# Side-chain substitutions in an antibody Fv against a DUF739 family protein

A binder at this site must reconcile opposite charges with nonpolar packing. The target, a DUF739 family protein from an unclassified Turicibacter, presents a largely helical surface where lysine, arginine and acidic residues lie among phenylalanines, cysteines and exposed loop backbone. All structures and binding effects described here come from computation, not measurement.

Target sequence: MNKNKLKGKIVECGFTYKKMANFLGVSETTFTAKINGKTKFSIDEAKELSSRLCLNEDEILKIFFDKKLAKTQ

Starting Fv: VH: QVQLQQWGAGLLKPSETLSLTCAVYGGSFTRQRWSWIRQPPGKGLEWIGEIYAHGSTDYNPSLKSRVTISVDTSKNQFSLKLSSVTAADTAVYYCARWSLIDYNQKMANWGQGTLVTVSS VL: DVVMTQSPLSLPVTPGEPASISCRSSQSLLPRATQLFLDWYLQKPGQSPQLLIYLVSNRYSGVPDRFSGSGSGTDFTLKISRVEAEDVGVYYCMQEFPTSLTFGQGTKVEIK

Co-folded model of the target and the binder:
Amino acid sequence: MNKNKLKGKIVECGFTYKKMANFLGVSETTFTAKINGKTKFSIDEAKELSSRLCLNEDEILKIFFDKKLAKTQ
Amino acid sequence: QVQLQQWGAGLLKPSETLSLTCAVYGGSFTRQRWSWIRQPPGKGLEWIGEIYAHGSTDYNPSLKSRVTISVDTSKNQFSLKLSSVTAADTAVYYCARWSLIDYNQKMANWGQGTLVTVSS
Amino acid sequence: DVVMTQSPLSLPVTPGEPASISCRSSQSLLPRATQLFLDWYLQKPGQSPQLLIYLVSNRYSGVPDRFSGSGSGTDFTLKISRVEAEDVGVYYCMQEFPTSLTFGQGTKVEIK
Repeated sequence: MNKNKLKGKIVECGFTYKKMANFLGVSETTFTAKINGKTKFSIDEAKELSSRLCLNEDEILKIFFDKKLAKTQ
Repeated sequence: QVQLQQWGAGLLKPSETLSLTCAVYGGSFTRQRWSWIRQPPGKGLEWIGEIYAHGSTDYNPSLKSRVTISVDTSKNQFSLKLSSVTAADTAVYYCARWSLIDYNQKMANWGQGTLVTVSS
Repeated sequence: DVVMTQSPLSLPVTPGEPASISCRSSQSLLPRATQLFLDWYLQKPGQSPQLLIYLVSNRYSGVPDRFSGSGSGTDFTLKISRVEAEDVGVYYCMQEFPTSLTFGQGTKVEIK
């Protein structure tokens, strides 16, 4: 996961970590651990983030997947 | 199908606290998100605030100092308290539950509405 | 802090004819998420609001295909291709902002 690009999208969209945590149904502490790469986002959490941040397919691949790995999936 | 039923006192005096409860029937595995919305007679809809199952809240900034929304997950209920009411708080109050649609939550389920009148 | 403005506020219609309702945000809220989280609700007389359109253009389950939504940026439109008597009521746009939700003031659709 590209944490800096994800953090950049959250700031660009004007969301707070509190609001993003609420969308995922987790505490802000749990979200902070995930956004800093200490724990993983689940597939469902990544889908929710992608929808709320209006990520296109290229952005999803760059943030949550290596572009090379996306071709093998 | 999810259904919402709401209740609470319909007549208040100025300075009293409005208190409403909404019960949710019909379970869901989705993340829980609930809202209160009000509508003054003959006027439009105003969002009051929301709560998630884990207790986190967001409130309309214009009402935030007077609003408390709480949830009782053991009863599948959530409630609204609005303190220091005036005649301007006379409205039909709705509860609403957010449904998950393609990973987006939308206010798809609404309660029947409760008219709350604040005497002038 | 952002106002959603609907036009017109009153829309008398003849059954069978098309209708169009505009919703405009008072400022361009960029990010893209704000532009995409626009919903339309219908409140029929004596009823609670019901969801019609979500994410600008998606019809909610059971909503007839004569309803369509479009728009981007600050300007959004709900169209009814062929108005029916059961379509009377007040239509609201609603946009989710990062920390709040705002409804438009409503458009009353009625048979003339």

Numbering is sequential along each chain. H: and L: mark the binder's heavy and light chains, and unprefixed residues belong to the target.

Initially, CDR-H2 lies against K18, K19 and N22, while CDR-H3 meets K47 and S51. The light chain covers G14, F15, R52 and C54. Each variant is made from the baseline, the best design so far, and compared with it.

## H:L100F

H:L100, in CDR-H3, only grazes E48. Under H:L100F, the predicted interaction with the target is favoured, and this variant becomes the baseline. The ring packs against E48, as H:Y103 now does, while H:R31 gains a hydrogen bond to the L24 backbone and L:A33 meets C13. The larger side chain probably fills space beside the glutamate's methylene groups.

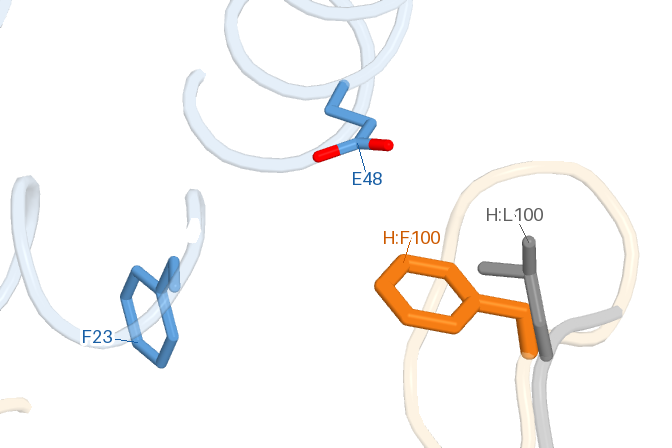
H:L100F beside F23 and E48, with the old side chain gray, the new one orange and target residues blue. These views use one predicted model apiece and draw its polar contacts as dashes; the discussion ignores those that don't recur across predictions.

## H:R33K/H:N104P

H:R33 sits near the like charges of K19 and R52, and H:N104 hydrogen-bonds to S51. With both replaced, predicted binding falls sharply. The pose shifts, the lysine has no stable contact, and the salt bridges from H:R31 to E48 and H:E50 to K19 disappear. Proline cannot donate a hydrogen bond and may distort CDR-H3, although either substitution could be responsible.

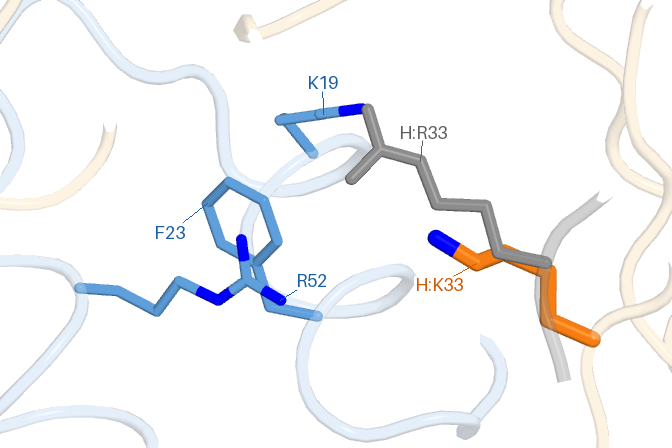
H:R33K with K19, F23 and R52.

## H:H54N/H:F100Y/H:N104V

H:H54 hydrogen-bonds to N22 and rests on N22 and G25; H:F100 contacts E48, and H:N104 bonds to S51. With these three substitutions, the binder is expected to bind more tightly, and all are carried forward.

The asparagine keeps the N22 bond and adds one to the V26 backbone. The tyrosine hydrogen-bonds to E48, the valine packs on S51, and H:Y52 reaches F23. These gains apparently outweigh the loss of H:R31's bonds to L24 and E48, but no single substitution can be credited.

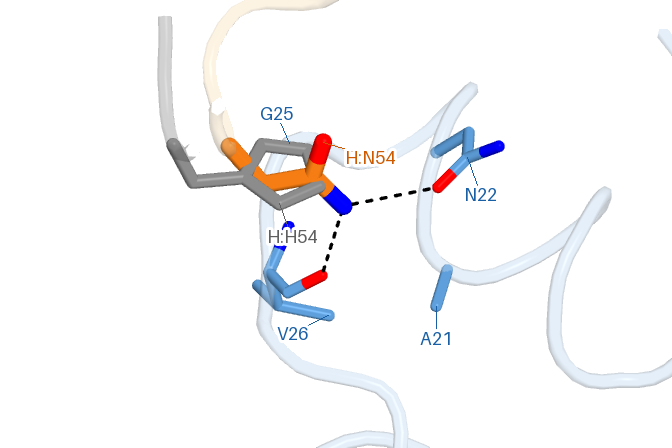
H:H54N with A21, N22, G25 and V26.

## H:R33Y/L:F37Q

H:R33 lies near K19, while L:F37 rests against R52 and C54. Set against the baseline, the double substitution is predicted to underperform severely. No reliable pose emerges, so contacts cannot explain the result. Losing the aromatic face beside R52 may matter, and removing a positive charge near K19 does not rescue the pair.

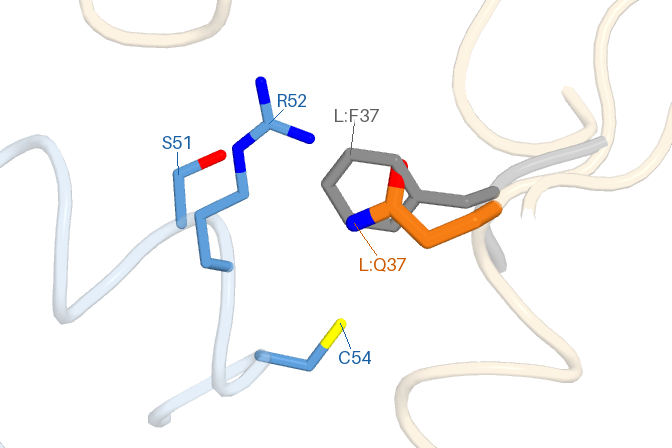
L:F37Q with S51, R52 and C54.

## L:A33L/L:P98I

L:A33 packs against C13 and L53, and L:P98 against G14 and F15. In silico, this variant's affinity declines steeply. The leucine exchanges L53 for C54, while the isoleucine makes no lasting contact. L:F97 picks up F15, but L:P31 loses C13, and CDR-H2 loses packing on F23 and G25. Close fit may matter more here than added hydrophobic bulk.

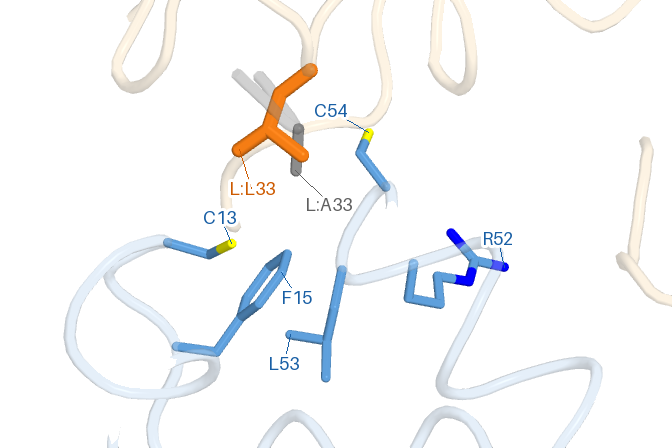
L:A33L with C13, F15, R52, L53 and C54.

## H:V104G

H:V104 rests on S51. Under H:V104G, the modelled interaction is strongly disfavoured. The backbones of the glycine and H:Y103 both hydrogen-bond to S51, yet L:R32 loses its packing on C54 and L:P98 leaves G14. Glycine may loosen a loop that asparagine or valine holds in shape, so extra hydrogen bonds need not mean a better interface.

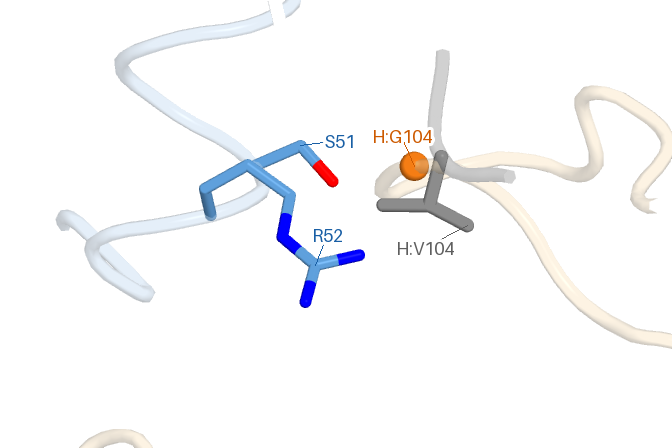
H:V104G with S51 and R52.

## H:Y52T/L:P98I

H:Y52 hydrogen-bonds to K19 and packs against N22 and F23, while L:P98 covers G14 and F15. When both are replaced, predicted binding drops markedly, and the complex cannot be modelled with confidence. Threonine is probably too short to span the tyrosine's partners, but L:P98I, shared with an earlier unfavourable variant, could also account for the loss.

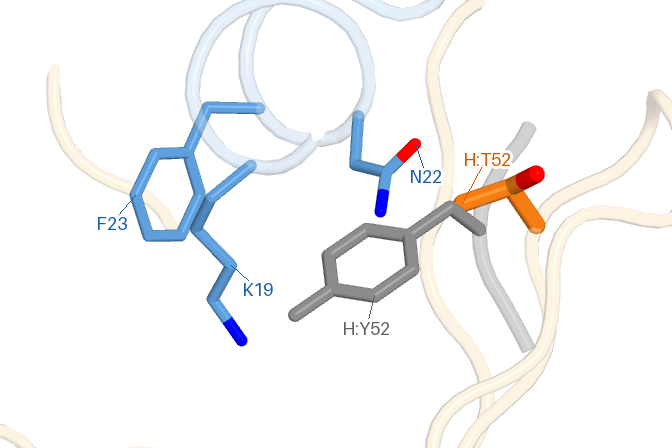
H:Y52T, overlaid on the baseline pose, with K19, N22 and F23.

## H:Y52S/H:N54L

These CDR-H2 residues together hold K19, N22, F23, G25 and the V26 backbone. With H:Y52S/H:N54L, the binder is expected to bind far less tightly. It moves to a different pose, with leucine against L24, E45 and E48 and serine making only glancing contacts. H:R31 pairs with D44, but H:Y100 releases E48. The original pair probably fixes the loop's position around N22.

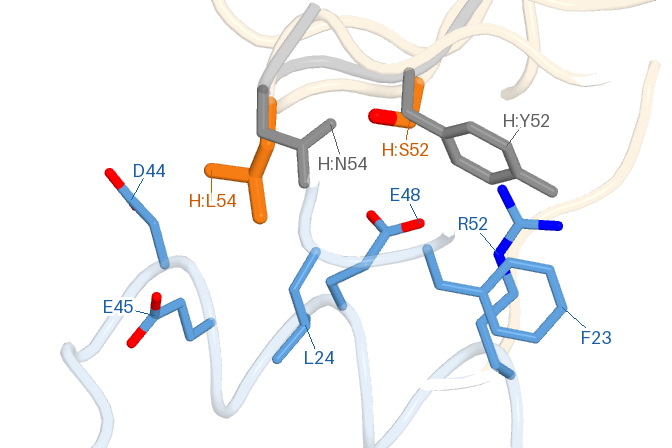
H:Y52S/H:N54L with F23, L24, D44, E45, E48 and R52, the baseline binder overlaid on the new pose.

## H:S56G/H:Y100L

H:S56 hydrogen-bonds to N22, and H:Y100 both bonds to and packs against E48. This pair of substitutions is predicted to outperform the baseline and takes its place.

Both side-chain hydrogen bonds disappear, but the leucine still packs on E48, H:R31 regains its salt bridge there, and H:N54 packs on N22. Removing the tyrosine hydroxyl may free E48 for arginine, while glycine may ease the CDR-H2 turn. Since phenylalanine earlier surpassed leucine at H:100, leucine itself is not necessarily the source of the gain.

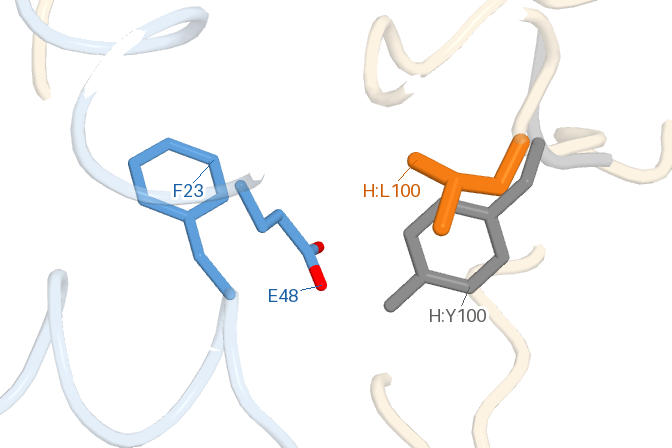
H:Y100L with F23 and E48.

## H:L100N/L:P31F/L:E96Y

H:L100 contacts E48, L:P31 contacts C13, and L:E96 forms a salt bridge with R52. Computed affinity declines with this triple substitution. In a shifted pose, the asparagine hydrogen-bonds to E48 and the phenylalanine spans C13, F15 and C54, but the tyrosine finds no steady partner. H:Q105 trades its bonds to E48 and the F23 backbone for one to R52. The missing salt bridge is a plausible cause, though it is not tested alone.

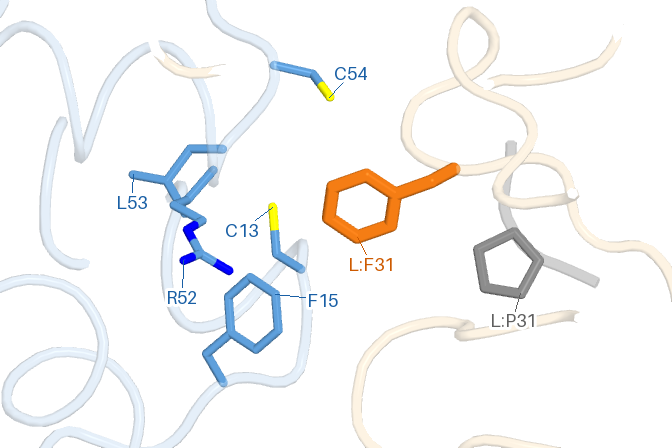
L:P31F with C13, F15, R52, L53 and C54, the baseline binder overlaid on the new pose.

## H:N54G

H:N54 packs on N22 and hydrogen-bonds to both N22 and the V26 backbone. Under H:N54G, the predicted interaction is heavily disfavoured, and no dependable pose remains. This single change suggests that the loop needs a hydrogen-bonding side chain here, which histidine and asparagine supply but glycine and leucine do not.

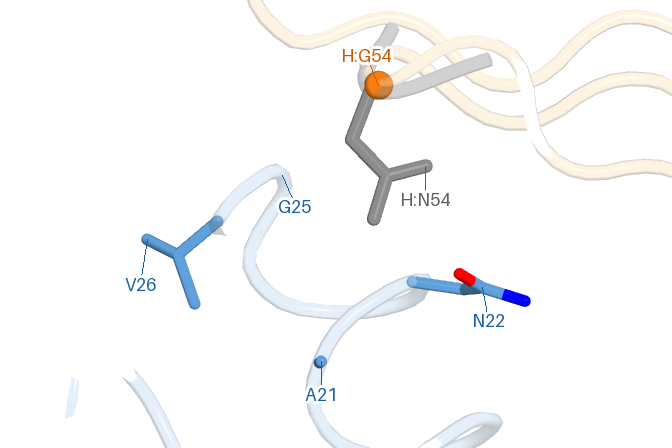
H:N54G, overlaid on the baseline pose, with A21, N22, G25 and V26.

## L:R32S

In the baseline, L:R32 hydrogen-bonds to the backbone of C54. With serine in its place, predicted binding goes down substantially. The serine has no persistent contact, the pose shifts, and both L:P31 and L:A33 lose C13. The arginine's long reach probably tethers CDR-L1 so that its neighbours can pack.

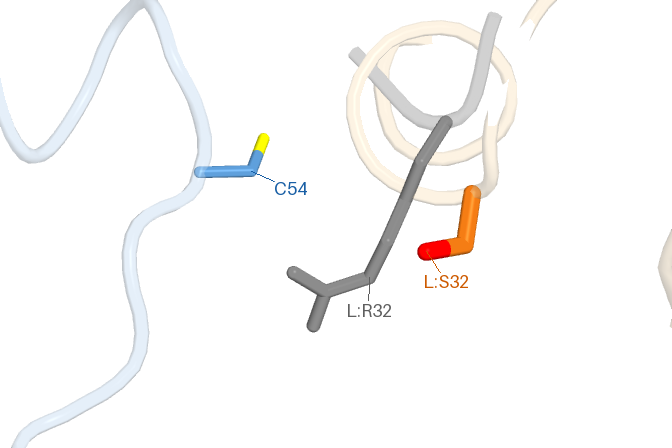
L:R32S beside C54.

## H:G56V

H:G56 makes only marginal contact with N22. With H:G56V, the binder is expected to bind much less tightly. The model yields no trustworthy pose, leaving the cause uncertain. Because serine and glycine are both accommodated, a branched side chain may crowd N22 or strain the turn.

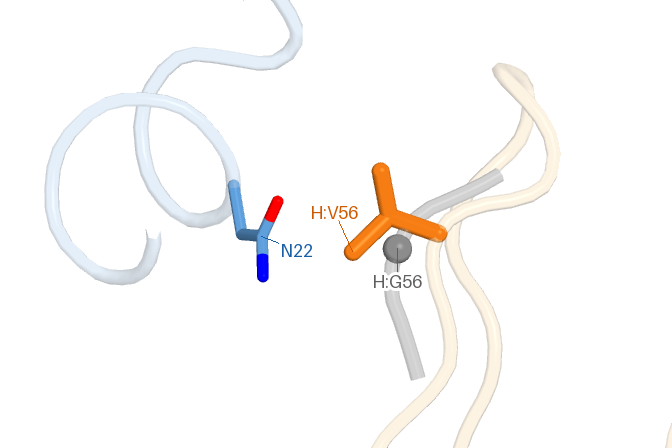
H:G56V, overlaid on the baseline pose, beside N22.

## H:Y52H/L:P31D/L:F37E

H:Y52 engages K19, N22 and F23; L:P31 touches C13; and L:F37 lies on R52 and C54. In prediction, this set falls far below the baseline, with no credible binding arrangement. Two carboxylates at formerly nonpolar contacts may be costly to bury, even near R52, and histidine lacks tyrosine's reach. These effects cannot be separated.

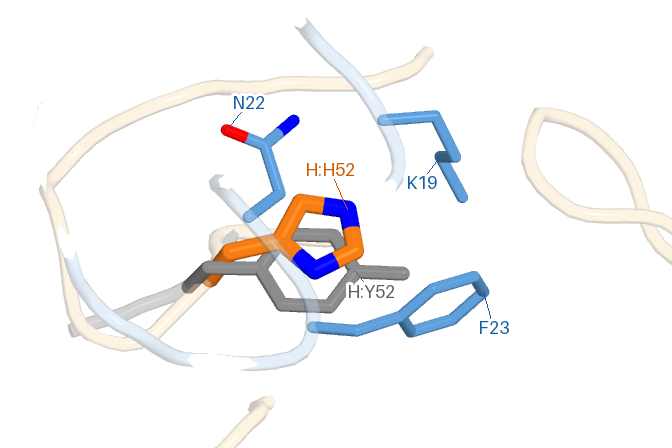
H:Y52H, overlaid on the baseline pose, with K19, N22 and F23.

## L:L36H/L:P98A

L:L36 packs against C54, and L:P98 against G14 and F15. In silico, affinity deteriorates greatly when both are replaced, and the binder cannot be placed reliably. Histidine brings polarity to a nonpolar contact, while alanine gives up proline's ring and rigidity. Either could weaken the light chain's hold.

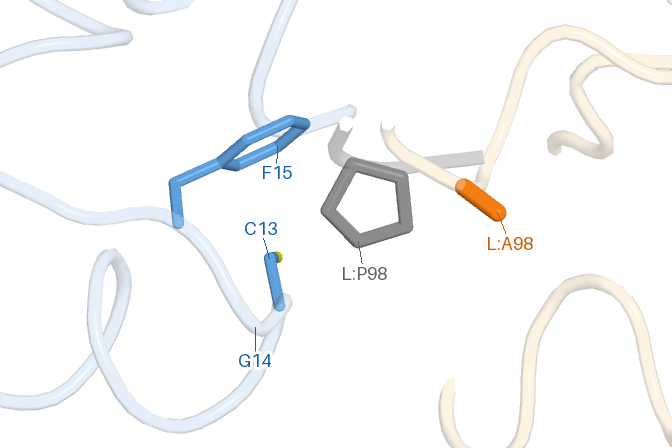
L:P98A, overlaid on the baseline pose, with C13, G14 and F15.

## The final design and what the site favours

The best design is the baseline established by H:S56G/H:Y100L. It differs from the start by H:H54N/H:S56G/H:N104V, with H:100 back at leucine and the light chain unchanged. Its predicted binding is far better than that of the start, and its interface is modelled confidently.

Final Fv: VH: QVQLQQWGAGLLKPSETLSLTCAVYGGSFTRQRWSWIRQPPGKGLEWIGEIYANGGTDYNPSLKSRVTISVDTSKNQFSLKLSSVTAADTAVYYCARWSLIDYVQKMANWGQGTLVTVSS VL: DVVMTQSPLSLPVTPGEPASISCRSSQSLLPRATQLFLDWYLQKPGQSPQLLIYLVSNRYSGVPDRFSGSGSGTDFTLKISRVEAEDVGVYYCMQEFPTSLTFGQGTKVEIK

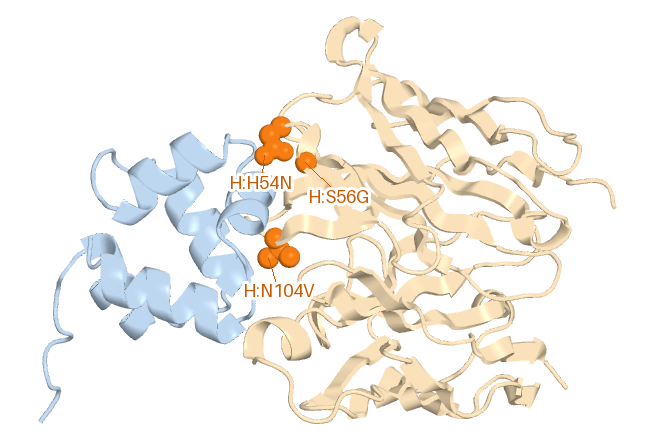
The final complex, with the target pale blue, the binder pale orange and side chains that differ from the start as orange spheres.

Around N22, the predictions favour a compact hydrogen-bonding side chain at H:54 and a very small residue at H:56. Tyrosine at H:52 spans K19, N22 and F23, although its replacements are only tested alongside other changes.

The favoured design pairs K19 with H:E50 and H:D58, R52 with L:E96, and E48 with H:R31. CDR-H3 adds packing on E48 from H:100, where leucine and aromatic rings both appear in improved variants, and hydrogen bonds from H:Y103 and H:Q105. At H:104, valine is preferred to glycine.

Across C13, G14, F15, L53 and C54, the predictions favour close nonpolar packing from L:P31, L:A33, L:L36, L:F37 and L:P98, supported by the long hydrogen-bond donor L:R32.

The clearest changes to avoid are glycine at H:54 or H:104, valine at H:56 and serine at L:32, each strongly disfavoured on its own. Evidence from combined substitutions also argues against polar or bulkier residues in the light-chain packing patch, and against replacing H:R33 despite its like-charged neighbours.